User: The target is the SRCR domain of rat galectin-3-binding protein: MRLVNGASASEGRVEIFYRGRWGTVCDNLWNLLDAHVVCRALGYENATQALSRAAFGPGKGPIMLDEVECTGNESSLANCSSLGWMVSHCGHEKDAGVVCS

The starting nanobody, numbered sequentially, is: EVQLVESGGGLVQAGGSLRLFCAASGFTFSSYIMAWLRQAPGKRREWVALINTGGATRYADSVKDRFTISRDNAKNTVSLQMNSLKPEDTAIYFCARPGTSDDELWGQGTQVTVSS

The predicted pose of the binder on its target:
């Protein structure tokens, strides 16, 4: 998992590595609890913002996760509720992002 | 009340300049990334520029080197200096505190019209 195209290393588009490919997360149901899980998994304390509509530009590759609903305590996005791997009708104009602190 | 209020829009000739301002209130402004977006007639709203809490900036390729986003945390303002304006820059410009559908904050928008 990585943050891409932010103005600093602590912010960016969320990208996930799965089955040999990097892909993105769709912003459907995307919220601050999901962003906390991302930021903590990367070694930050918490998130300050969850961003939608490709705020950090559109990515490429598959949409890896959609309708992510974390409780906020998961160790990674893979442990959160979602539609399942690579199940989405989203385009990259809906790529999710985070701002970590 | 949490508000963003834009100003500075108007009609300008191609090649000209305009400066947009955004006044923020009701939240801890210095703790948030701030942004400008725009929406041209018949098009989707697009990101124009972002500025993080430390002042680092990001621009859309179409405006890079012509537009400059800045912030003044003491005055709770974000501004957008727009130089070398083109007719394609004609749009409603929105100041934003980016977020999701549940917590994003937008101003009312300010019209910028660039005539040829």
């Amino acid at each position: 998992m990585r943050l891409v195209n932010g103005a600093s290393a602590s912010e960016g588009r969320v990208e996930i590595f799965y089955r040999g490919r990097w892909g993105t997360v769709c912003d459907n149901l995307w919220n601050l609890l999901d962003a906390h899980v991302v930021c903590r998994a990367l070694g930050y304390e918490n998130a300050t913002q969850a961003l939608s509509r490709a705020a950090f530009g559109p990515g490429k590759g598959p949409i890896m996760l959609d309708e992510v609903e974390c409780t906020g305590n998961e160790s990674s996005l893979a442990n959160c509720s979602s539609l399942g791997w690579m199940v989405s009708h989203c385009g990259h104009e809906k790529d999710a992002g985070v701002v970590c602190s | 009340e949490v508000q963003l209020v834009e100003s500075g829009g108007g009609l300008v000739q191609a090649g000209g300049s305009l400066r947009l301002f955004c006044a923020a209130s009701g939240f801890t402004f210095s703790s948030y990334i701030m942004a400008w977006l725009r929406q041209a007639p018949g098009k989707r709203r697009e990101w124009v520029a972002l500025i993080n809490t430390g002042g680092a900036t990001r621009y859309a390729d179409s405006v890079k080197d012509r537009f400059t986003i800045s912030r003044d945390n003491a005055k709770n303002t974000v501004s957008l200096q727009m130089n070398s304006l083109k007719p394609e820059d004609t749009a409603i410009y929105f100041c934003a505190r980016p977020g999701t559908s549940d917590d994003e904050l937008w101003g009312q928008g300010t019209q910028v019209t660039v005539s040829s």

Advisor: All structures and binding changes here are computed predictions, not measurements.

User: What does E104P do? The binder's Glu104, in CDR3, forms a salt bridge with the target's Arg53.

Advisor: It is expected to reduce affinity sharply, and no reliable pose emerges. Proline removes the charge and constrains the backbone, either of which could matter.

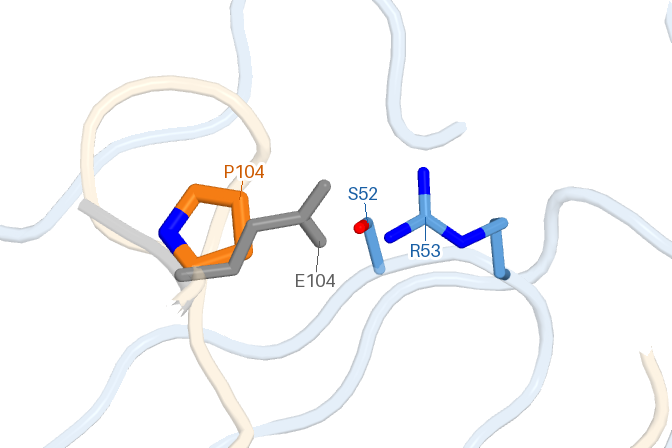
E104P near the target's Ser52 and Arg53, laid onto the earlier design's pose, with the old side chain gray, the new one orange and target residues blue. In every panel, a dashed line is a polar contact in that particular model; some don't hold up in repeat predictions, and the text doesn't count them.

User: And D103E? Neighboring Asp103 has no consistent target contact.

Advisor: The predicted effect is strongly negative, leaving the docking uncertain. The contacts don't explain it, though the longer side chain might disturb CDR3's shape.

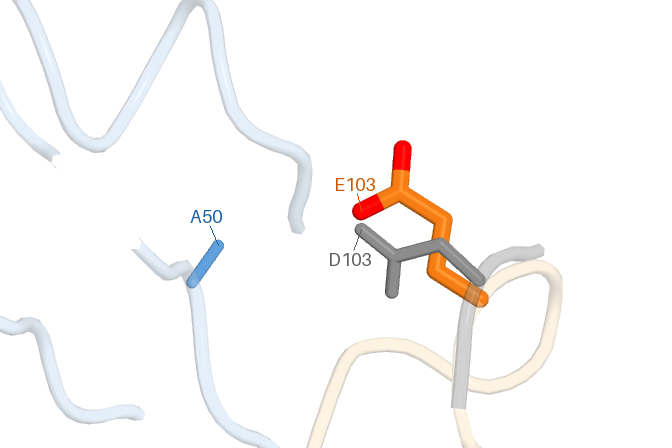
D103E with the target's Ala50.

User: Next is R58I+R97T+G99I. In CDR2, Arg58 lies against the target's Asn5 and hydrogen-bonds to its backbone. In CDR3, Arg97 grazes the target's Gln49, and Gly99's backbone hydrogen-bonds to its Ser52.

Advisor: Predicted affinity falls steeply, with no dependable pose. A bulky replacement for glycine could disrupt the backbone pairing, but no single mutation can be blamed.

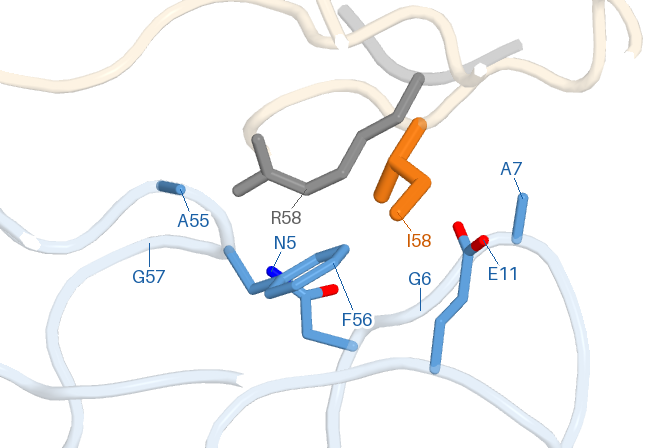
R58I with the target's Asn5, Gly6 and Ala7.

User: What about Y32V+R58H+S101F? Tyr32, in CDR1, rests on the target's Gln49, Arg58 meets its Asn5, and Ser101, in CDR3, brushes its Ser52.

Advisor: This design is expected to reduce affinity, and its placement is unresolved. Losing the tyrosine ring may contribute, although the mutations' effects are entangled.

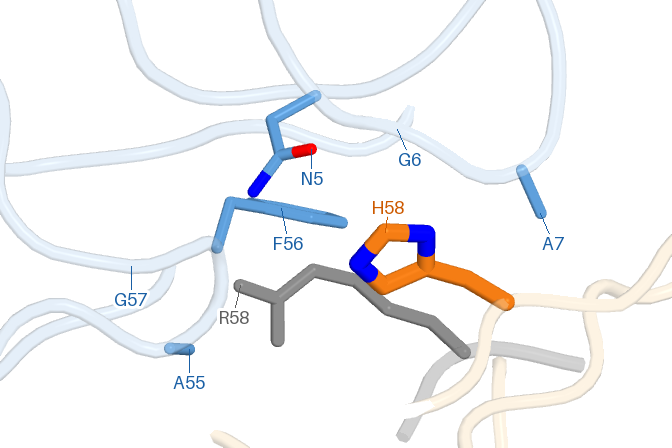
R58H with the target's Asn5, Gly6 and Ala7.

User: And F29I+A56I+T100D? Phe29, in CDR1, has no stable target contact. Ala56, in CDR2, skims the target's Ala7, while Thr100, in CDR3, nestles against its Trp30 and Ala50.

Advisor: The predicted effect is very negative, and no clear pose forms. A charge beside those nonpolar residues could be costly, but the other mutations may also be responsible.

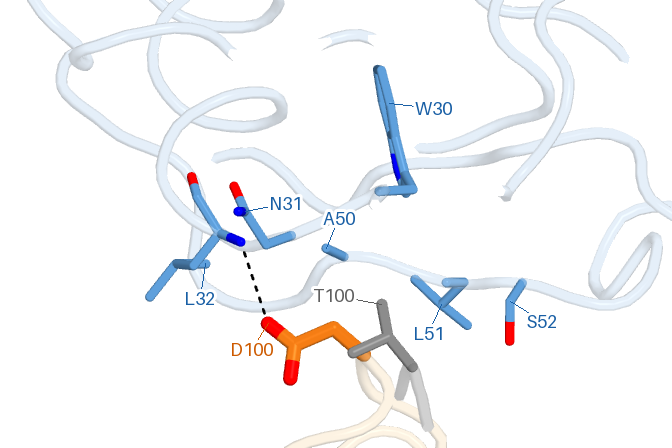
T100D with the target's Trp30, Ala50 and Ser52.

User: How does E104D fare, at the salt bridge to the target's Arg53?

Advisor: It is expected to reduce affinity, with uncertain docking. Aspartate keeps the charge but is one carbon shorter, so reach probably matters.

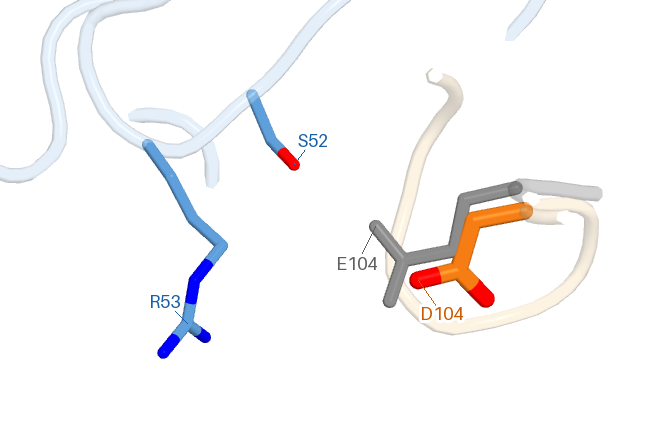
E104D with the target's Ser52 and Arg53.

User: And E104S, at that same salt bridge?

Advisor: The predicted loss is large, again without a trustworthy pose. Both uncharged replacements fare worse than aspartate, suggesting that the target's Arg53 favors a negative partner, ideally of glutamate's length.

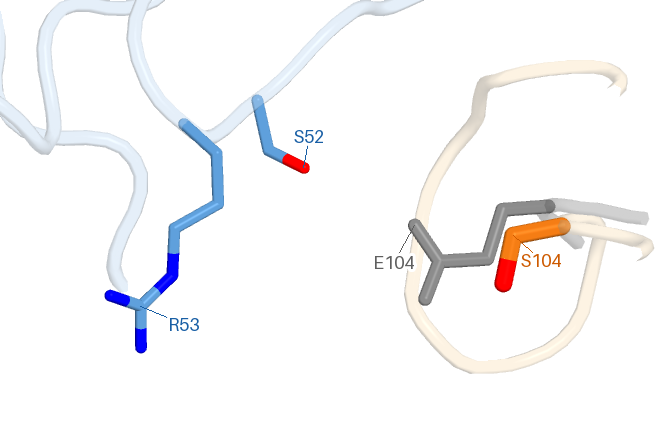
E104S with the target's Ser52 and Arg53.

User: Next is T57L+T100V+S101T. Thr57, in CDR2, grazes the target's Ala7, Thr100 sits against its Trp30 and Ala50, and Ser101 brushes its Ser52.

Advisor: These are expected to reduce affinity greatly, and the complex is poorly defined. Valine mimics threonine's shape without its hydroxyl, so that group may matter, though this design doesn't isolate it.

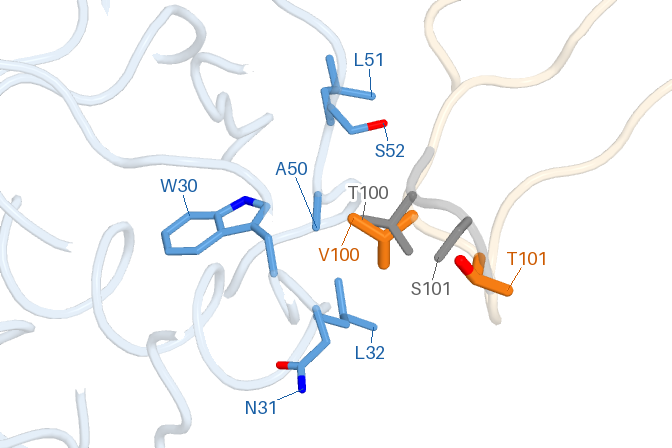
T100V+S101T with the target's Trp30, Ala50 and Ser52.

User: What about Y32V alone, where the tyrosine rests on the target's Gln49?

Advisor: The predicted effect is negative, with no settled pose. Valine probably cannot cover Gln49 as the broad ring does. This mutation could account for the earlier Y32V+R58H+S101F result.

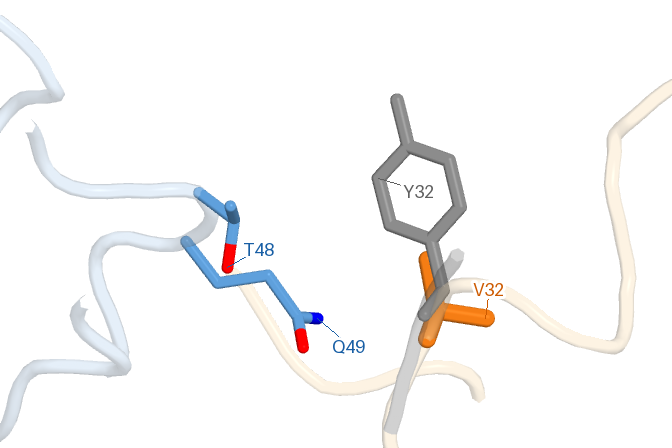
Y32V with the target's Thr48 and Gln49.

User: And R58V alone? Arg58 lies against the target's Asn5 and bonds to its backbone.

Advisor: It is expected to enhance affinity and becomes the baseline. Val58 gives up the hydrogen bond but fits against the target's Asn5, Gly6 and Ala7. The binder's Asn52 also reaches that Ala7, and framework Trp47 shifts its backbone bonding from the target's Arg53 to Ala55, while Tyr32 and Ile33 lose contacts with the target's Gln49. A compact side chain may sit closer to this loop. The isoleucine and histidine designs carried other mutations, so they don't test that idea.

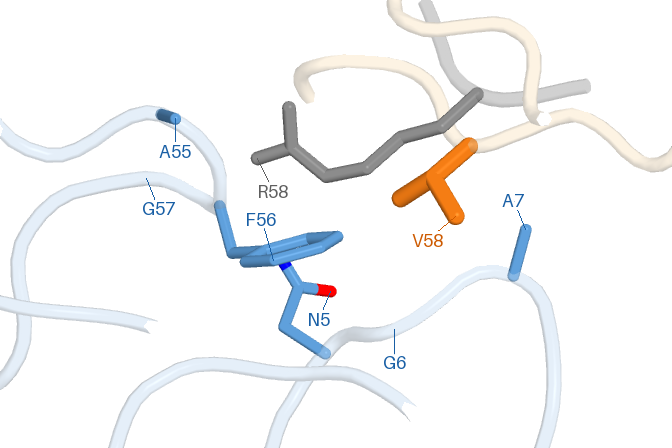
R58V with the target's Asn5, Gly6 and Ala7.

User: What does I33S do? In this baseline, CDR1's Ile33 presses on the target's Phe56 and Val99.

Advisor: Predicted affinity drops sharply, and the docking becomes unreliable. Small, polar serine likely leaves this hydrophobic patch poorly covered.

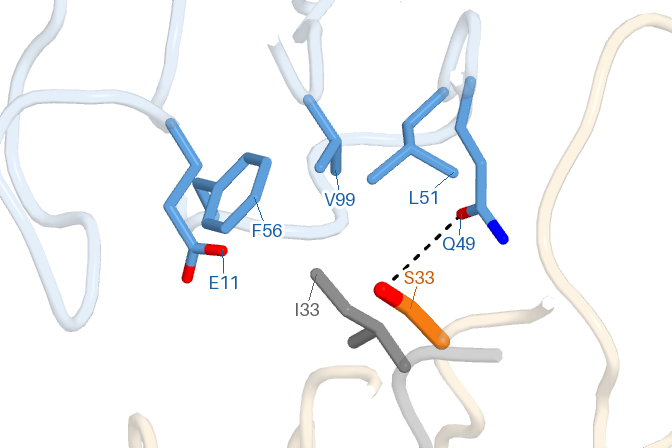
I33S with the target's Phe56 and Val99.

User: And T100S? Thr100 currently leans on the target's Ala50.

Advisor: The predicted effect is positive, so it joins R58V in the baseline. Ser100 forms a backbone-to-backbone hydrogen bond with Ala50, although Ile33 loses the target's Val99. Dropping a methyl group may let the backbones approach in this setting.

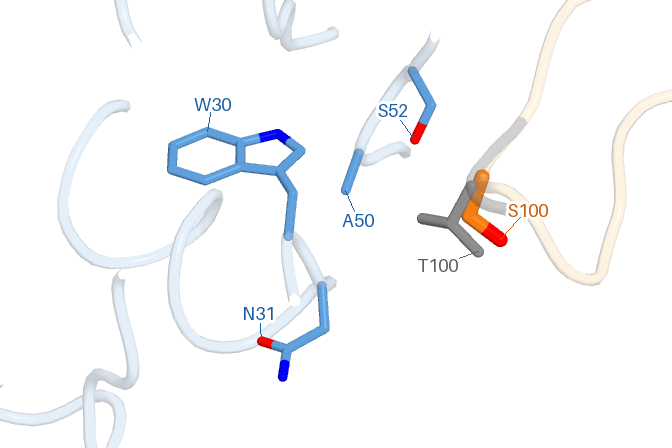
T100S with the target's Trp30 and Ala50.

User: Then S100N, where serine's backbone bonds to the target's Ala50?

Advisor: That is expected to reduce affinity. Asn100 keeps the bond and adds one to the backbone of the target's Trp30. The binder's Val58 and Pro98 gain contacts too, while Trp47 loses the target's Phe56. The contacts don't readily explain the decline, but asparagine may be too large here.

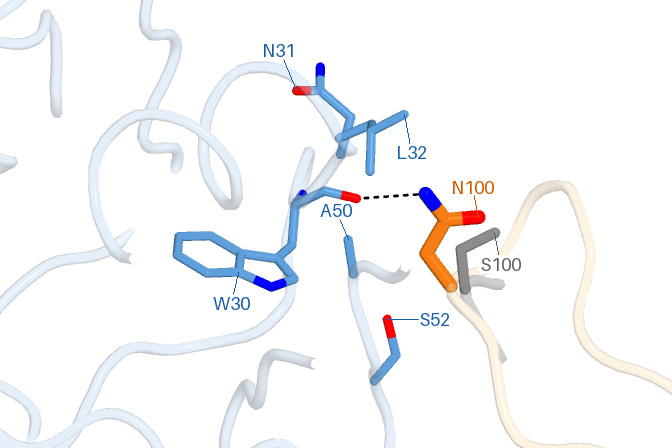
S100N with the target's Trp30 and Ala50.

User: What about I33L? Ile33 now touches the target's Phe56.

Advisor: It is expected to enhance affinity greatly and is carried forward. Leu33 covers the target's Phe56 and Val99, and its backbone bonds to the target's Gln49, which Tyr32 also regains. Trp47 trades contacts with the target's Phe56 and Gly57 for packing against Ala55, and its hydrogen bond returns to the Arg53 backbone. Leucine stays hydrophobic but branches farther from the backbone, which probably fits the patch better.

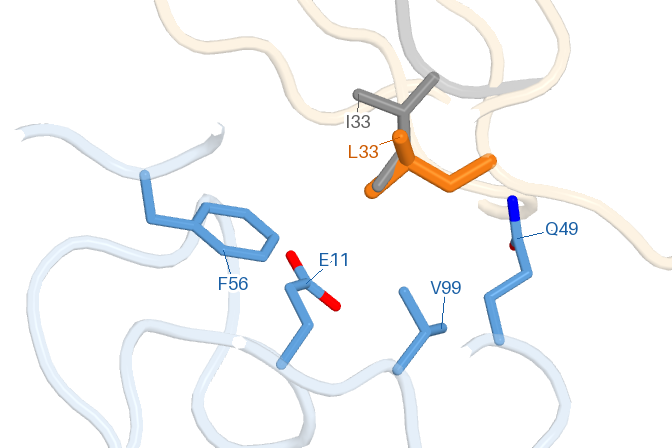
I33L with the target's Gln49, Phe56 and Val99.

User: And S101P? Ser101 has no consistent target contact at this point.

Advisor: The predicted effect is neutral, so the baseline stands. Pro101 only grazes the target's Trp30, suggesting that the loop tolerates proline here without gaining much.

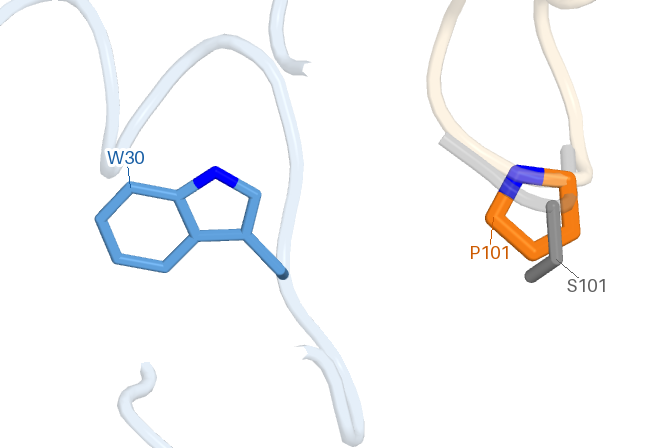
S101P with the target's Trp30.

User: How about S100K, at the backbone bond to the target's Ala50?

Advisor: The predicted effect is strongly negative, with no credible pose. Long, charged lysine probably fits poorly where the backbones meet, consistent with a preference for small residues.

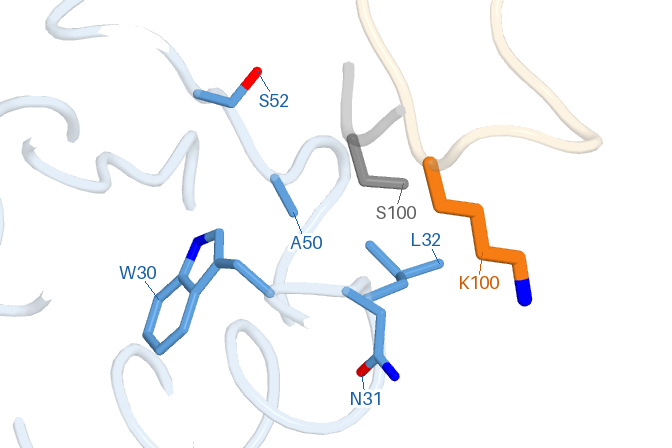
S100K with the target's Trp30 and Ala50.

User: Next is A56G+S100T+S101P. Ala56 rests on the target's Ala7, Ser100 bonds to its Ala50, and Ser101 has no regular partner.

Advisor: Together they are expected to enhance affinity, and all enter the baseline. Thr100 keeps the backbone bond while packing against the target's Trp30 and Ala50. Gly56 just skims the target's Ala7, and Pro101 its Ser52 and Arg53. The binder's Gly99 gains a backbone bond to that Ser52, while Pro98 loses the target's Leu51.

Proline alone was neutral and serine earlier beat threonine, so the best choice at 100 may depend on its surroundings. No one mutation can take the credit.

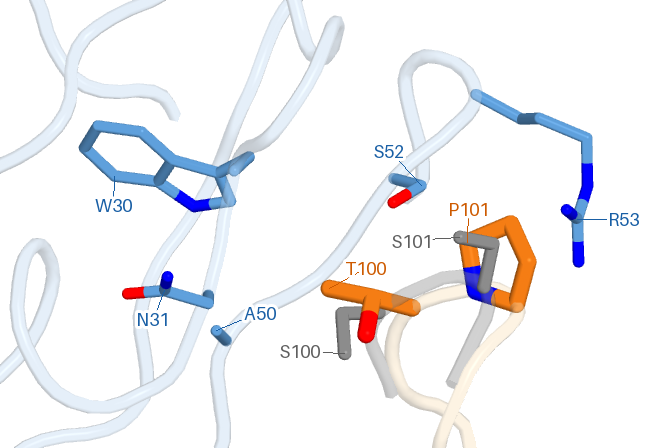
S100T+S101P with the target's Trp30, Ala50, Ser52 and Arg53.

User: And T57I? Thr57 lightly touches the target's Ala7.

Advisor: Predicted affinity is essentially unchanged, and the baseline keeps threonine. Ile57 likewise only grazes Ala7, so its extra nonpolar surface probably goes unused. Gly99 gains further hydrogen bonding to the target's Ser52, without evident benefit.

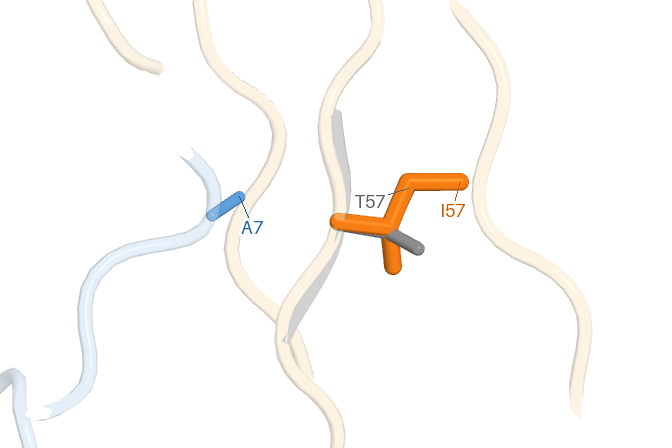
T57I with the target's Ala7.

User: Which design is best overall?

Advisor: The one carrying I33L+A56G+R58V+S101P, with Thr100 restored. Its interface is confidently modelled, and its predicted affinity is far above the starting design's.

Its sequence is: EVQLVESGGGLVQAGGSLRLFCAASGFTFSSYLMAWLRQAPGKRREWVALINTGGGTVYADSVKDRFTISRDNAKNTVSLQMNSLKPEDTAIYFCARPGTPDDELWGQGTQVTVSS

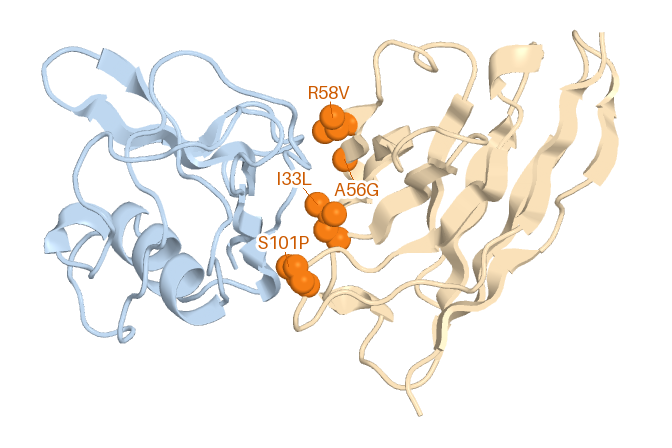
The final complex, with the target pale blue, the binder pale orange and side chains that differ from the start as orange spheres.

User: What does this target want from a binder?

Advisor: The predictions favor leucine at binder position 33 over the target's Phe56 and Val99, an aromatic ring at 32 against its Gln49, and compact valine at 58 beside its Ala7. In CDR3, they favor glutamate at 104 for the target's Arg53, and serine or threonine at 100, depending on context.

The backbones of the binder's Pro98, Gly99 and Thr100 bond to the target's Gln49, Ser52 and Ala50, respectively. The binder's Trp47, Leu50 and Asn52, never varied, add contacts with the target's Arg53 and Ala55, Phe56, and Glu11, respectively.

The predictions argue against shortening or neutralizing Glu104, shrinking Tyr32, placing a small polar residue at 33, or using larger residues at 100. Even Asp103, with no steady target contact, appears best left alone.